Substitutions in a nanobody against a nucleoside phosphorylase domain-containing protein

The target is a nucleoside phosphorylase domain-containing protein from Acetobacteraceae.

Target sequence, possibly one domain of the protein: MTGHLGLSGLGVVVGLKAEAKLARRLFPAALVGISGATRAGADRAVSGLVAQGATRLLSFGLAAGLDPALHPGDLLVPDAILVDGRHLATDPSLRSLLGPGATGPLLHSDVLVASSAAKADLLARTGCRSLDMESGPVALAAEAAGLPFAVLRAVCDPAERTLPPAACIALQPDGTLQIVNLSRSILRQPSQIAALLALGRDASRAKTALLKSRTGSLDY

Starting nanobody, numbered sequentially along the chain: QVQLVESGGGLVQAGDSLRLSCAASGLTLFIVEMGWFRQAPGREREFVASIITSDDDTYGTDSVKGRFAISRDNAKNTMYLQMNSLKPEDTAVYYCAANLFFTPFDDYVYWGQGTQVTVSS

Modelled complex:
Amino acid sequence: MTGHLGLSGLGVVVGLKAEAKLARRLFPAALVGISGATRAGADRAVSGLVAQGATRLLSFGLAAGLDPALHPGDLLVPDAILVDGRHLATDPSLRSLLGPGATGPLLHSDVLVASSAAKADLLARTGCRSLDMESGPVALAAEAAGLPFAVLRAVCDPAERTLPPAACIALQPDGTLQIVNLSRSILRQPSQIAALLALGRDASRAKTALLKSRTGSLDY
Amino acid sequence: QVQLVESGGGLVQAGDSLRLSCAASGLTLFIVEMGWFRQAPGREREFVASIITSDDDTYGTDSVKGRFAISRDNAKNTMYLQMNSLKPEDTAVYYCAANLFFTPFDDYVYWGQGTQVTVSS
């Protein structure tokens, strides 16, 4: 049976260049735009995708868990994005093509949320189960364009983790790795190495989960 | 700095087995993921299999599922690719690759030089 809607007209927005490679593997017919995890970058990426003929938009990548029940490698297919105080619903038909994943609202944050305490507070105040720095502006741009929108992400940063300082340095919005600053941070505080290893392994687990994911789509 | 050296390639006949090894040196404590890729002449490099170093969770491409197995010996800093029931289509240069904890969102950053596997019919 091949009752898939297909993915023609899909525009995928990713925050980082490395995520674009993964997106192209999973969605080979899709158009891909890179936002650099900024609002201005998201606006440019969506505008470019629309100009190229995208009729549906997907935010794709990694996310943090706010809900302690979410673990590294869990797939997220949120039913809404909370951005600028507004809940923006995702498209049910596009969600169904993405396959199973944790639902519930995803919180957009303009800033990195590093501490487990801050994540717990955000869960309590917003009810959002997960968080990223990228889906909000894409959701807003999709709404402005009148296009269906959804999110597919995997948890890499669980709710109980407080990010070590080097991780905050290494996670640059433009996708560049700050090797010198990273090395300097590790030299100042070598005790963070175990936490950095755990974070890296969880990111790899999240990437693998995306690779293993079955969308309700195309592999026939 | 990580260095990866593959070994174990060679010429075999269809149906034979080979075991590839990838020895890692340098900042090996920081390796969080390792993988095997292959490239046949005139084709793009393709993913074969990967392993996460903390819990040995593995993933492999469909074309090798059930025939190839990826494993690791942590004490030796060595990853293996056991290749069974080899077919002529498996002929390629096989590459070992690795990611470190400070490149969690990148594709594989470190690569070996490759080892040739040739499967004659």

All structures and binding effects described here are computed, not measured.

Round 1. What does D55->Q do in the binder's CDR2?

Result: It performs about the same in silico as the start, which remains the working design. D55 forms a salt bridge with target R205, while neutral Q55 makes no lasting contact, so that bridge appears dispensable.

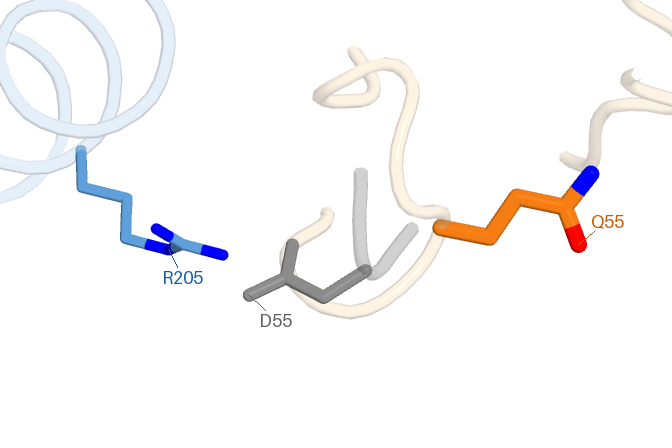
D55->Q near target R205, with the old side chain gray, the new one orange and target residues blue. In every panel, a dashed line is a polar contact in that particular model; only those that persist from model to model count as bonds in the text.

Round 2. How do V32->D in CDR1 and F101->S in CDR3 fare together?

Result: The pair underperforms badly in silico and is dropped. V32 rests against target G200 and R201, and F101 against target L196 and L197. The variant cannot be placed reliably. Losing nonpolar contact along this helix is a plausible cause, though neither substitution can be singled out.

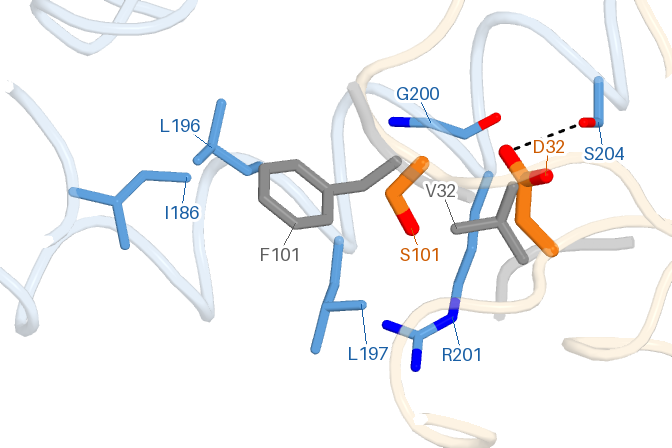
V32->D and F101->S with target L196, L197, G200 and R201.

Round 3. What follows from F102->D in CDR3?

Result: It underperforms in silico and is set aside. F102 lies against target L182, and with aspartate no dependable binding arrangement emerges. A short, charged side chain is probably a poor partner for leucine.

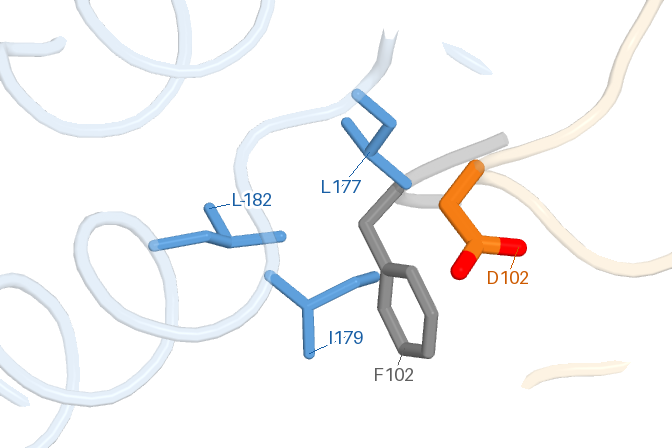
F102->D beside target L177, I179 and L182.

Round 4. How does D56->G in CDR2 compare?

Result: The two designs are about level in silico, so the working design stands. Neither residue keeps in touch with the target, suggesting that this side chain contributes little.

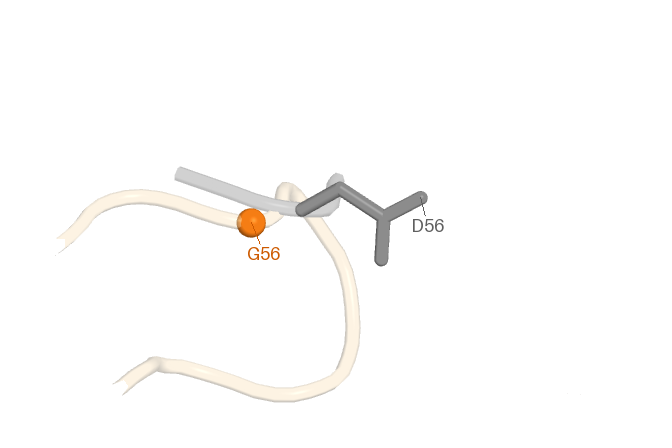
D56->G, with no target residue near enough to draw.

Round 5. What is the effect of I52->D in CDR2?

Result: The variant underperforms by a wide margin in silico and is discarded. I52 sits against target S204 and R205, whereas the aspartate variant has no trustworthy placement. Despite the nearby arginine, this spot seems to favor nonpolar bulk over a negative charge that is costly to bury.

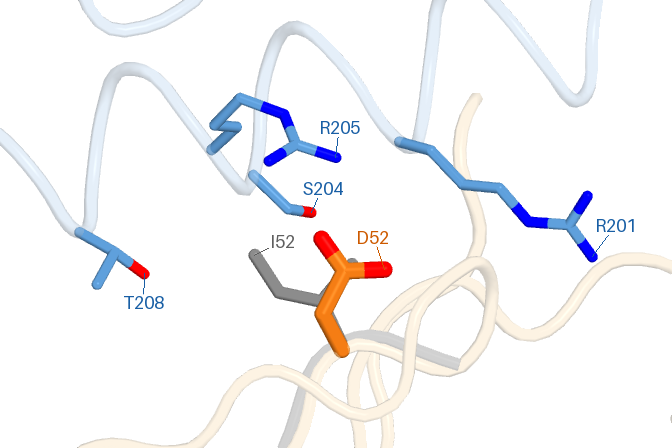
I52->D, overlaid on the earlier design's pose, with target R201, S204, R205 and T208.

Round 6. What happens with L29->F in CDR1?

Result: Performance in silico is essentially unchanged, and L29 stays. Leucine touches target L197, and the larger ring also reaches target I193. Extra hydrophobic contact here brings no evident benefit.

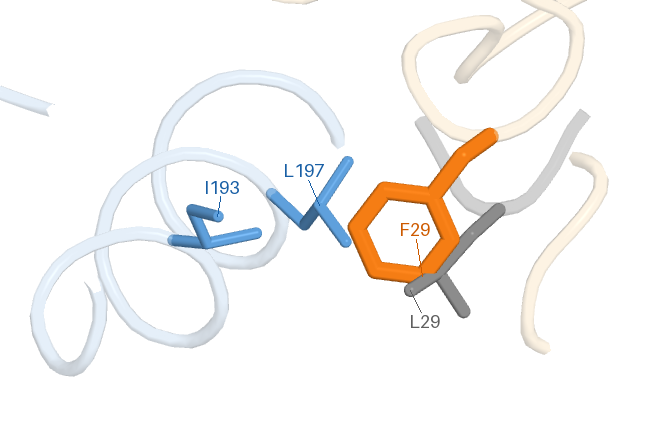
L29->F with target I193 and L197.

Round 7. How do S54->V in CDR2 and P104->V in CDR3 perform together?

Result: The pair outperforms the working design in silico and replaces it. V54 leans on target R201, as serine does. P104 touches only target A203, while V104 also meets G200 and S204 and makes a backbone hydrogen bond to K207. Replacing proline frees a backbone NH and may let the loop settle against the helix, but neither substitution is tested alone.

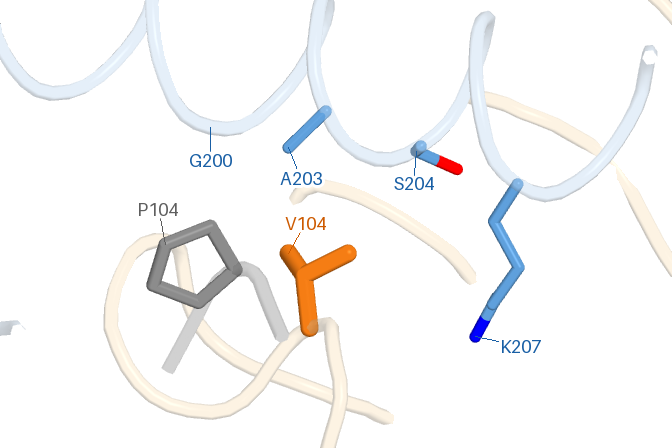
P104->V with target G200, A203, S204 and K207.

Round 8. What comes of V104->S with F105->Y, both in CDR3?

Result: In silico they underperform severely, and neither is kept. V104 lies along the target helix, and F105 contacts target L22, L62 and K207. The variant's position on the target is uncertain. Both substitutions bring hydroxyl groups to a largely nonpolar region, and either could be responsible.

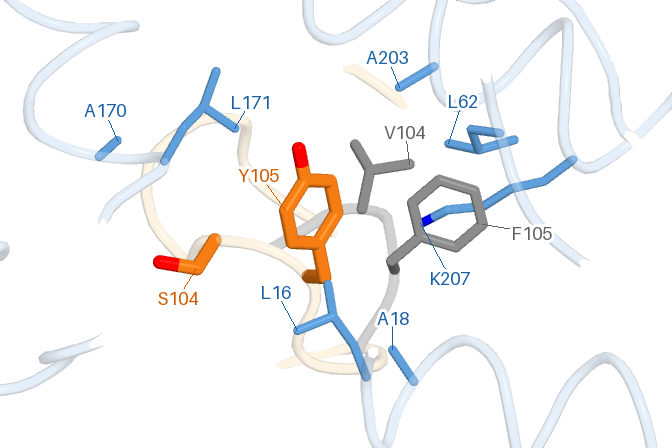
V104->S and F105->Y near target A18, L62, L171, A203 and K207.

Round 9. How does the design respond to V54->L in CDR2 with F102->E in CDR3?

Result: It underperforms heavily in silico, so both are dropped. L54 retains valine's contact with target R201. E102 touches target L177 instead of L182, and binder F101 loses target L197. Given round 3, the acid at 102 is the likelier cause, although L54 may contribute.

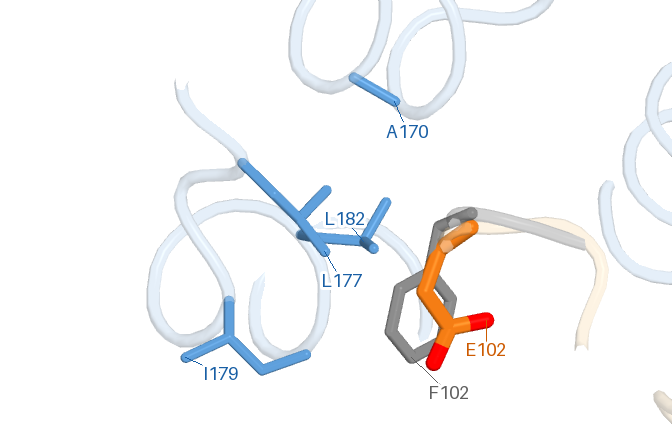
F102->E with target A170, L177, I179 and L182.

Round 10. What does E33->R do in CDR1?

Result: This substitution underperforms in silico and is not kept. E33 hydrogen-bonds to target S204 and forms a salt bridge with K207. R33 instead puts a positive charge near that lysine and touches target Y220. The binder shifts, gaining contacts elsewhere but losing I52's hold on S204 and R205 and V104's hydrogen bond to K207. Charge repulsion probably contributes.

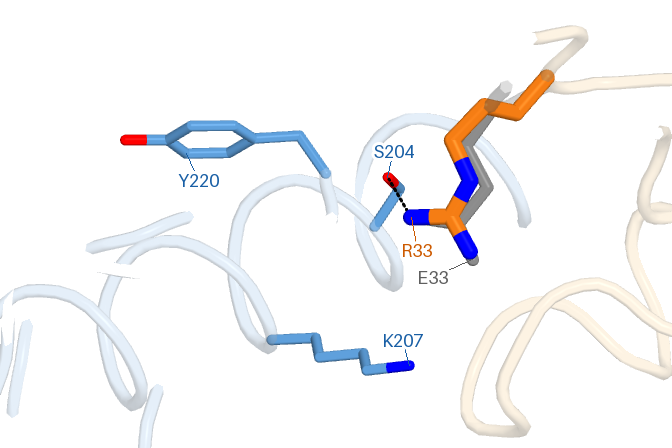
E33->R with target S204, K207 and Y220.

Round 11. How does F105->W in CDR3 fare?

Result: It outperforms the working design in silico and is carried forward. Phenylalanine contacts target L22, L62 and K207. Tryptophan keeps L62 and trades the others for C156, L171, L199 and A203. Its larger ring system appears to fill a hydrophobic pocket more completely.

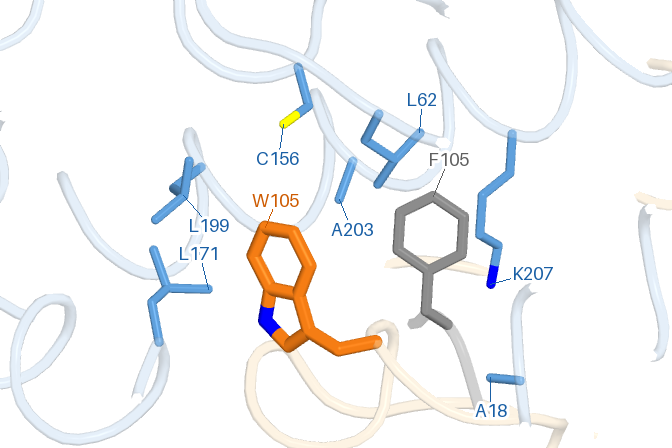
F105->W among target L62, C156, L171, L199, A203 and K207.

Round 12. What is the outcome of T53->V in CDR2?

Result: The variant underperforms in silico, and T53 stays. Threonine only grazes target R201, and valine makes no steady contact. Binder V32 loses target L197, while W105 exchanges target C156 and L171 for L22 and K207. Since the two side chains are similar in size, the hydroxyl may help shape the loop.

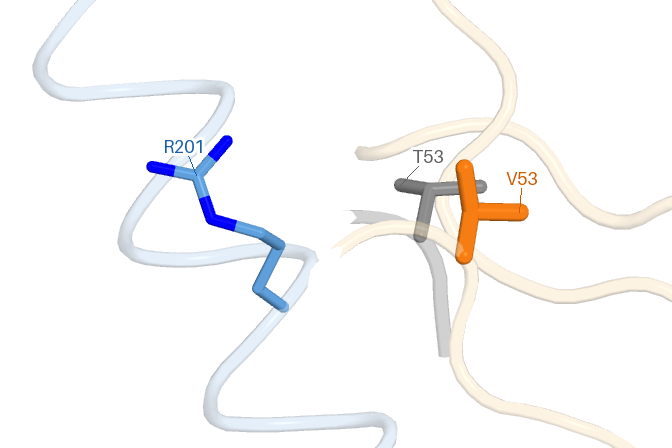
T53->V near target R201.

Round 13. What happens with L29->S in CDR1?

Result: It outperforms in silico and becomes the working design. Leucine by now only brushes target L197, and serine only brushes L197 and R201. Elsewhere, binder V32 gains a backbone hydrogen bond to target S204, V54 reaches R205 and V104 meets K207. Some contacts disappear, including D55's salt bridge. Serine's own contacts do not explain the gain, which may reflect the loops resettling.

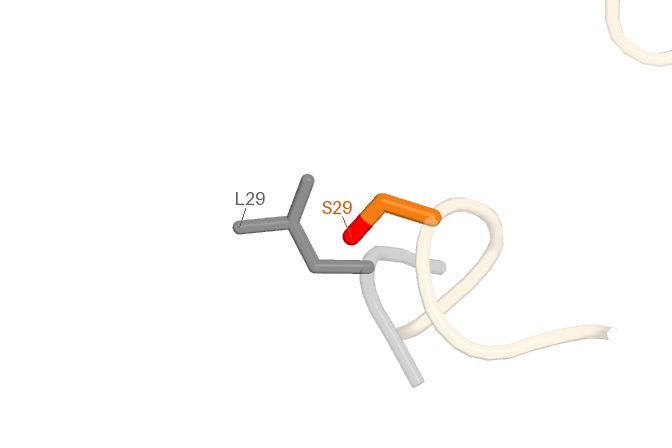
L29->S, with no target residue close enough to show.

Round 14. What does W105->F in CDR3 do in this background?

Result: It underperforms sharply in silico, so W105 is retained. Phenylalanine keeps target L62 and A203 but loses C156, L171 and L199. Binder V32's hydrogen bond to target S204 also goes, and a salt bridge gained between binder D107 and target K21 does not compensate. This supports the inference that the pocket favors the larger ring.

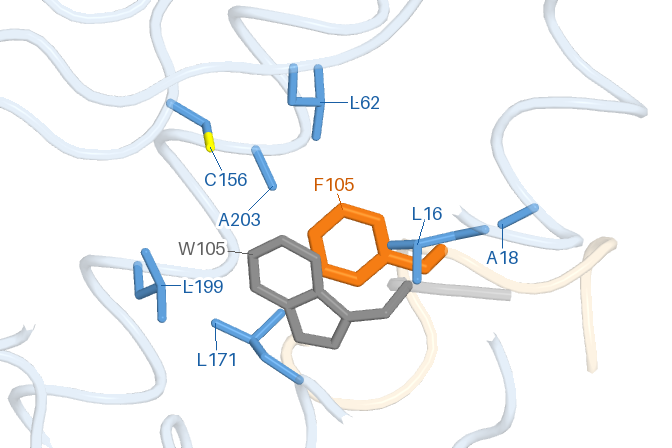
W105->F among target L62, C156, L171, L199 and A203.

Round 15. How do W105->M and D107->Y in CDR3 perform together?

Result: The combination underperforms greatly in silico and is discarded. M105 touches target E19 and L62, giving up the rest of tryptophan's pocket. D107 contacts target K21 and forms a salt bridge with R25, whereas Y107 meets L22, R25 and L211 and hydrogen-bonds to R25 and K207. The binder also shifts. The vacated pocket is a likely cause, but the two effects cannot be separated.

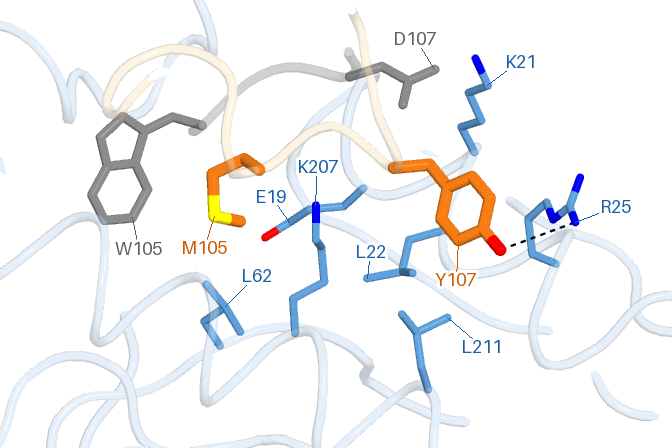
W105->M and D107->Y with target E19, K21, L22, R25, L62, K207 and L211.

Round 16. What follows from F101->L with F102->G in CDR3?

Result: Together they underperform by a large margin in silico, and the working design stands. L101 preserves the contacts with target L196 and L197, but G102 has no side chain to cover L182. The binder moves, and its framework residues F37 and F47 lose target R25. Lost packing and added flexibility at 102 may be responsible, though L101 could share the blame.

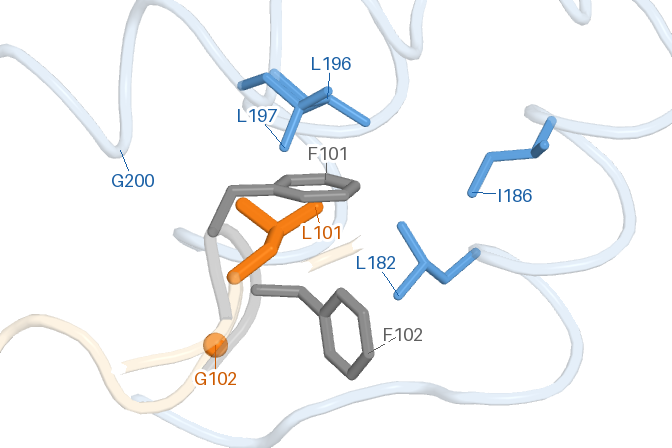
F101->L and F102->G with target L182, I186, L196, L197 and G200.

The best design comes from round 13 and carries L29->S, S54->V, P104->V and F105->W. It far outperforms the start in silico, and its interface is predicted with confidence.

Final sequence: QVQLVESGGGLVQAGDSLRLSCAASGLTSFIVEMGWFRQAPGREREFVASIITVDDDTYGTDSVKGRFAISRDNAKNTMYLQMNSLKPEDTAVYYCAANLFFTVWDDYVYWGQGTQVTVSS

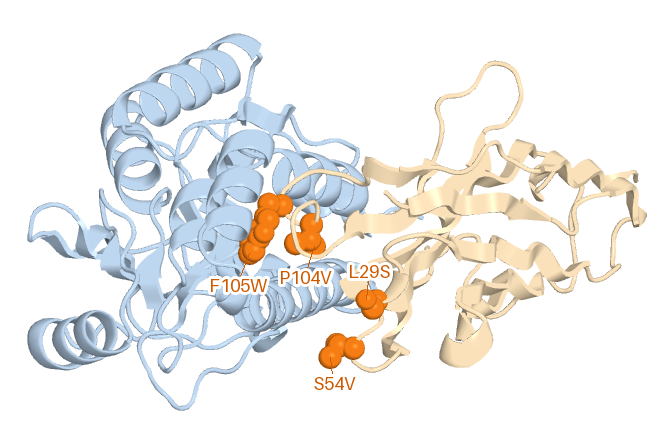
The final complex, with the target pale blue, the binder pale orange and side chains that differ from the start as orange spheres.

Against this target, the predictions favor a hydrophobic CDR3. Binder position 105 does best with tryptophan, in the pocket of target L62, C156, L171, L199 and A203. F101 covers target L196 and L197, and F102 covers L182. Along the target helix from G200 to K207, the favored arrangement has binder V32, I52, V54 and V104, with the evidence for the valines coming from paired substitutions.

The predictions also favor an acid at binder 33 facing target K207, threonine at 53 and serine at 29. Binder D57 and D107 pair with target K212 and R25, though neither is tested alone, and the aspartates at 55 and 56 appear replaceable. The changes to avoid are acids at 52 or 102, arginine at 33, a smaller side chain at 105, and combinations that strip nonpolar bulk from 32, 101, 102 or 104.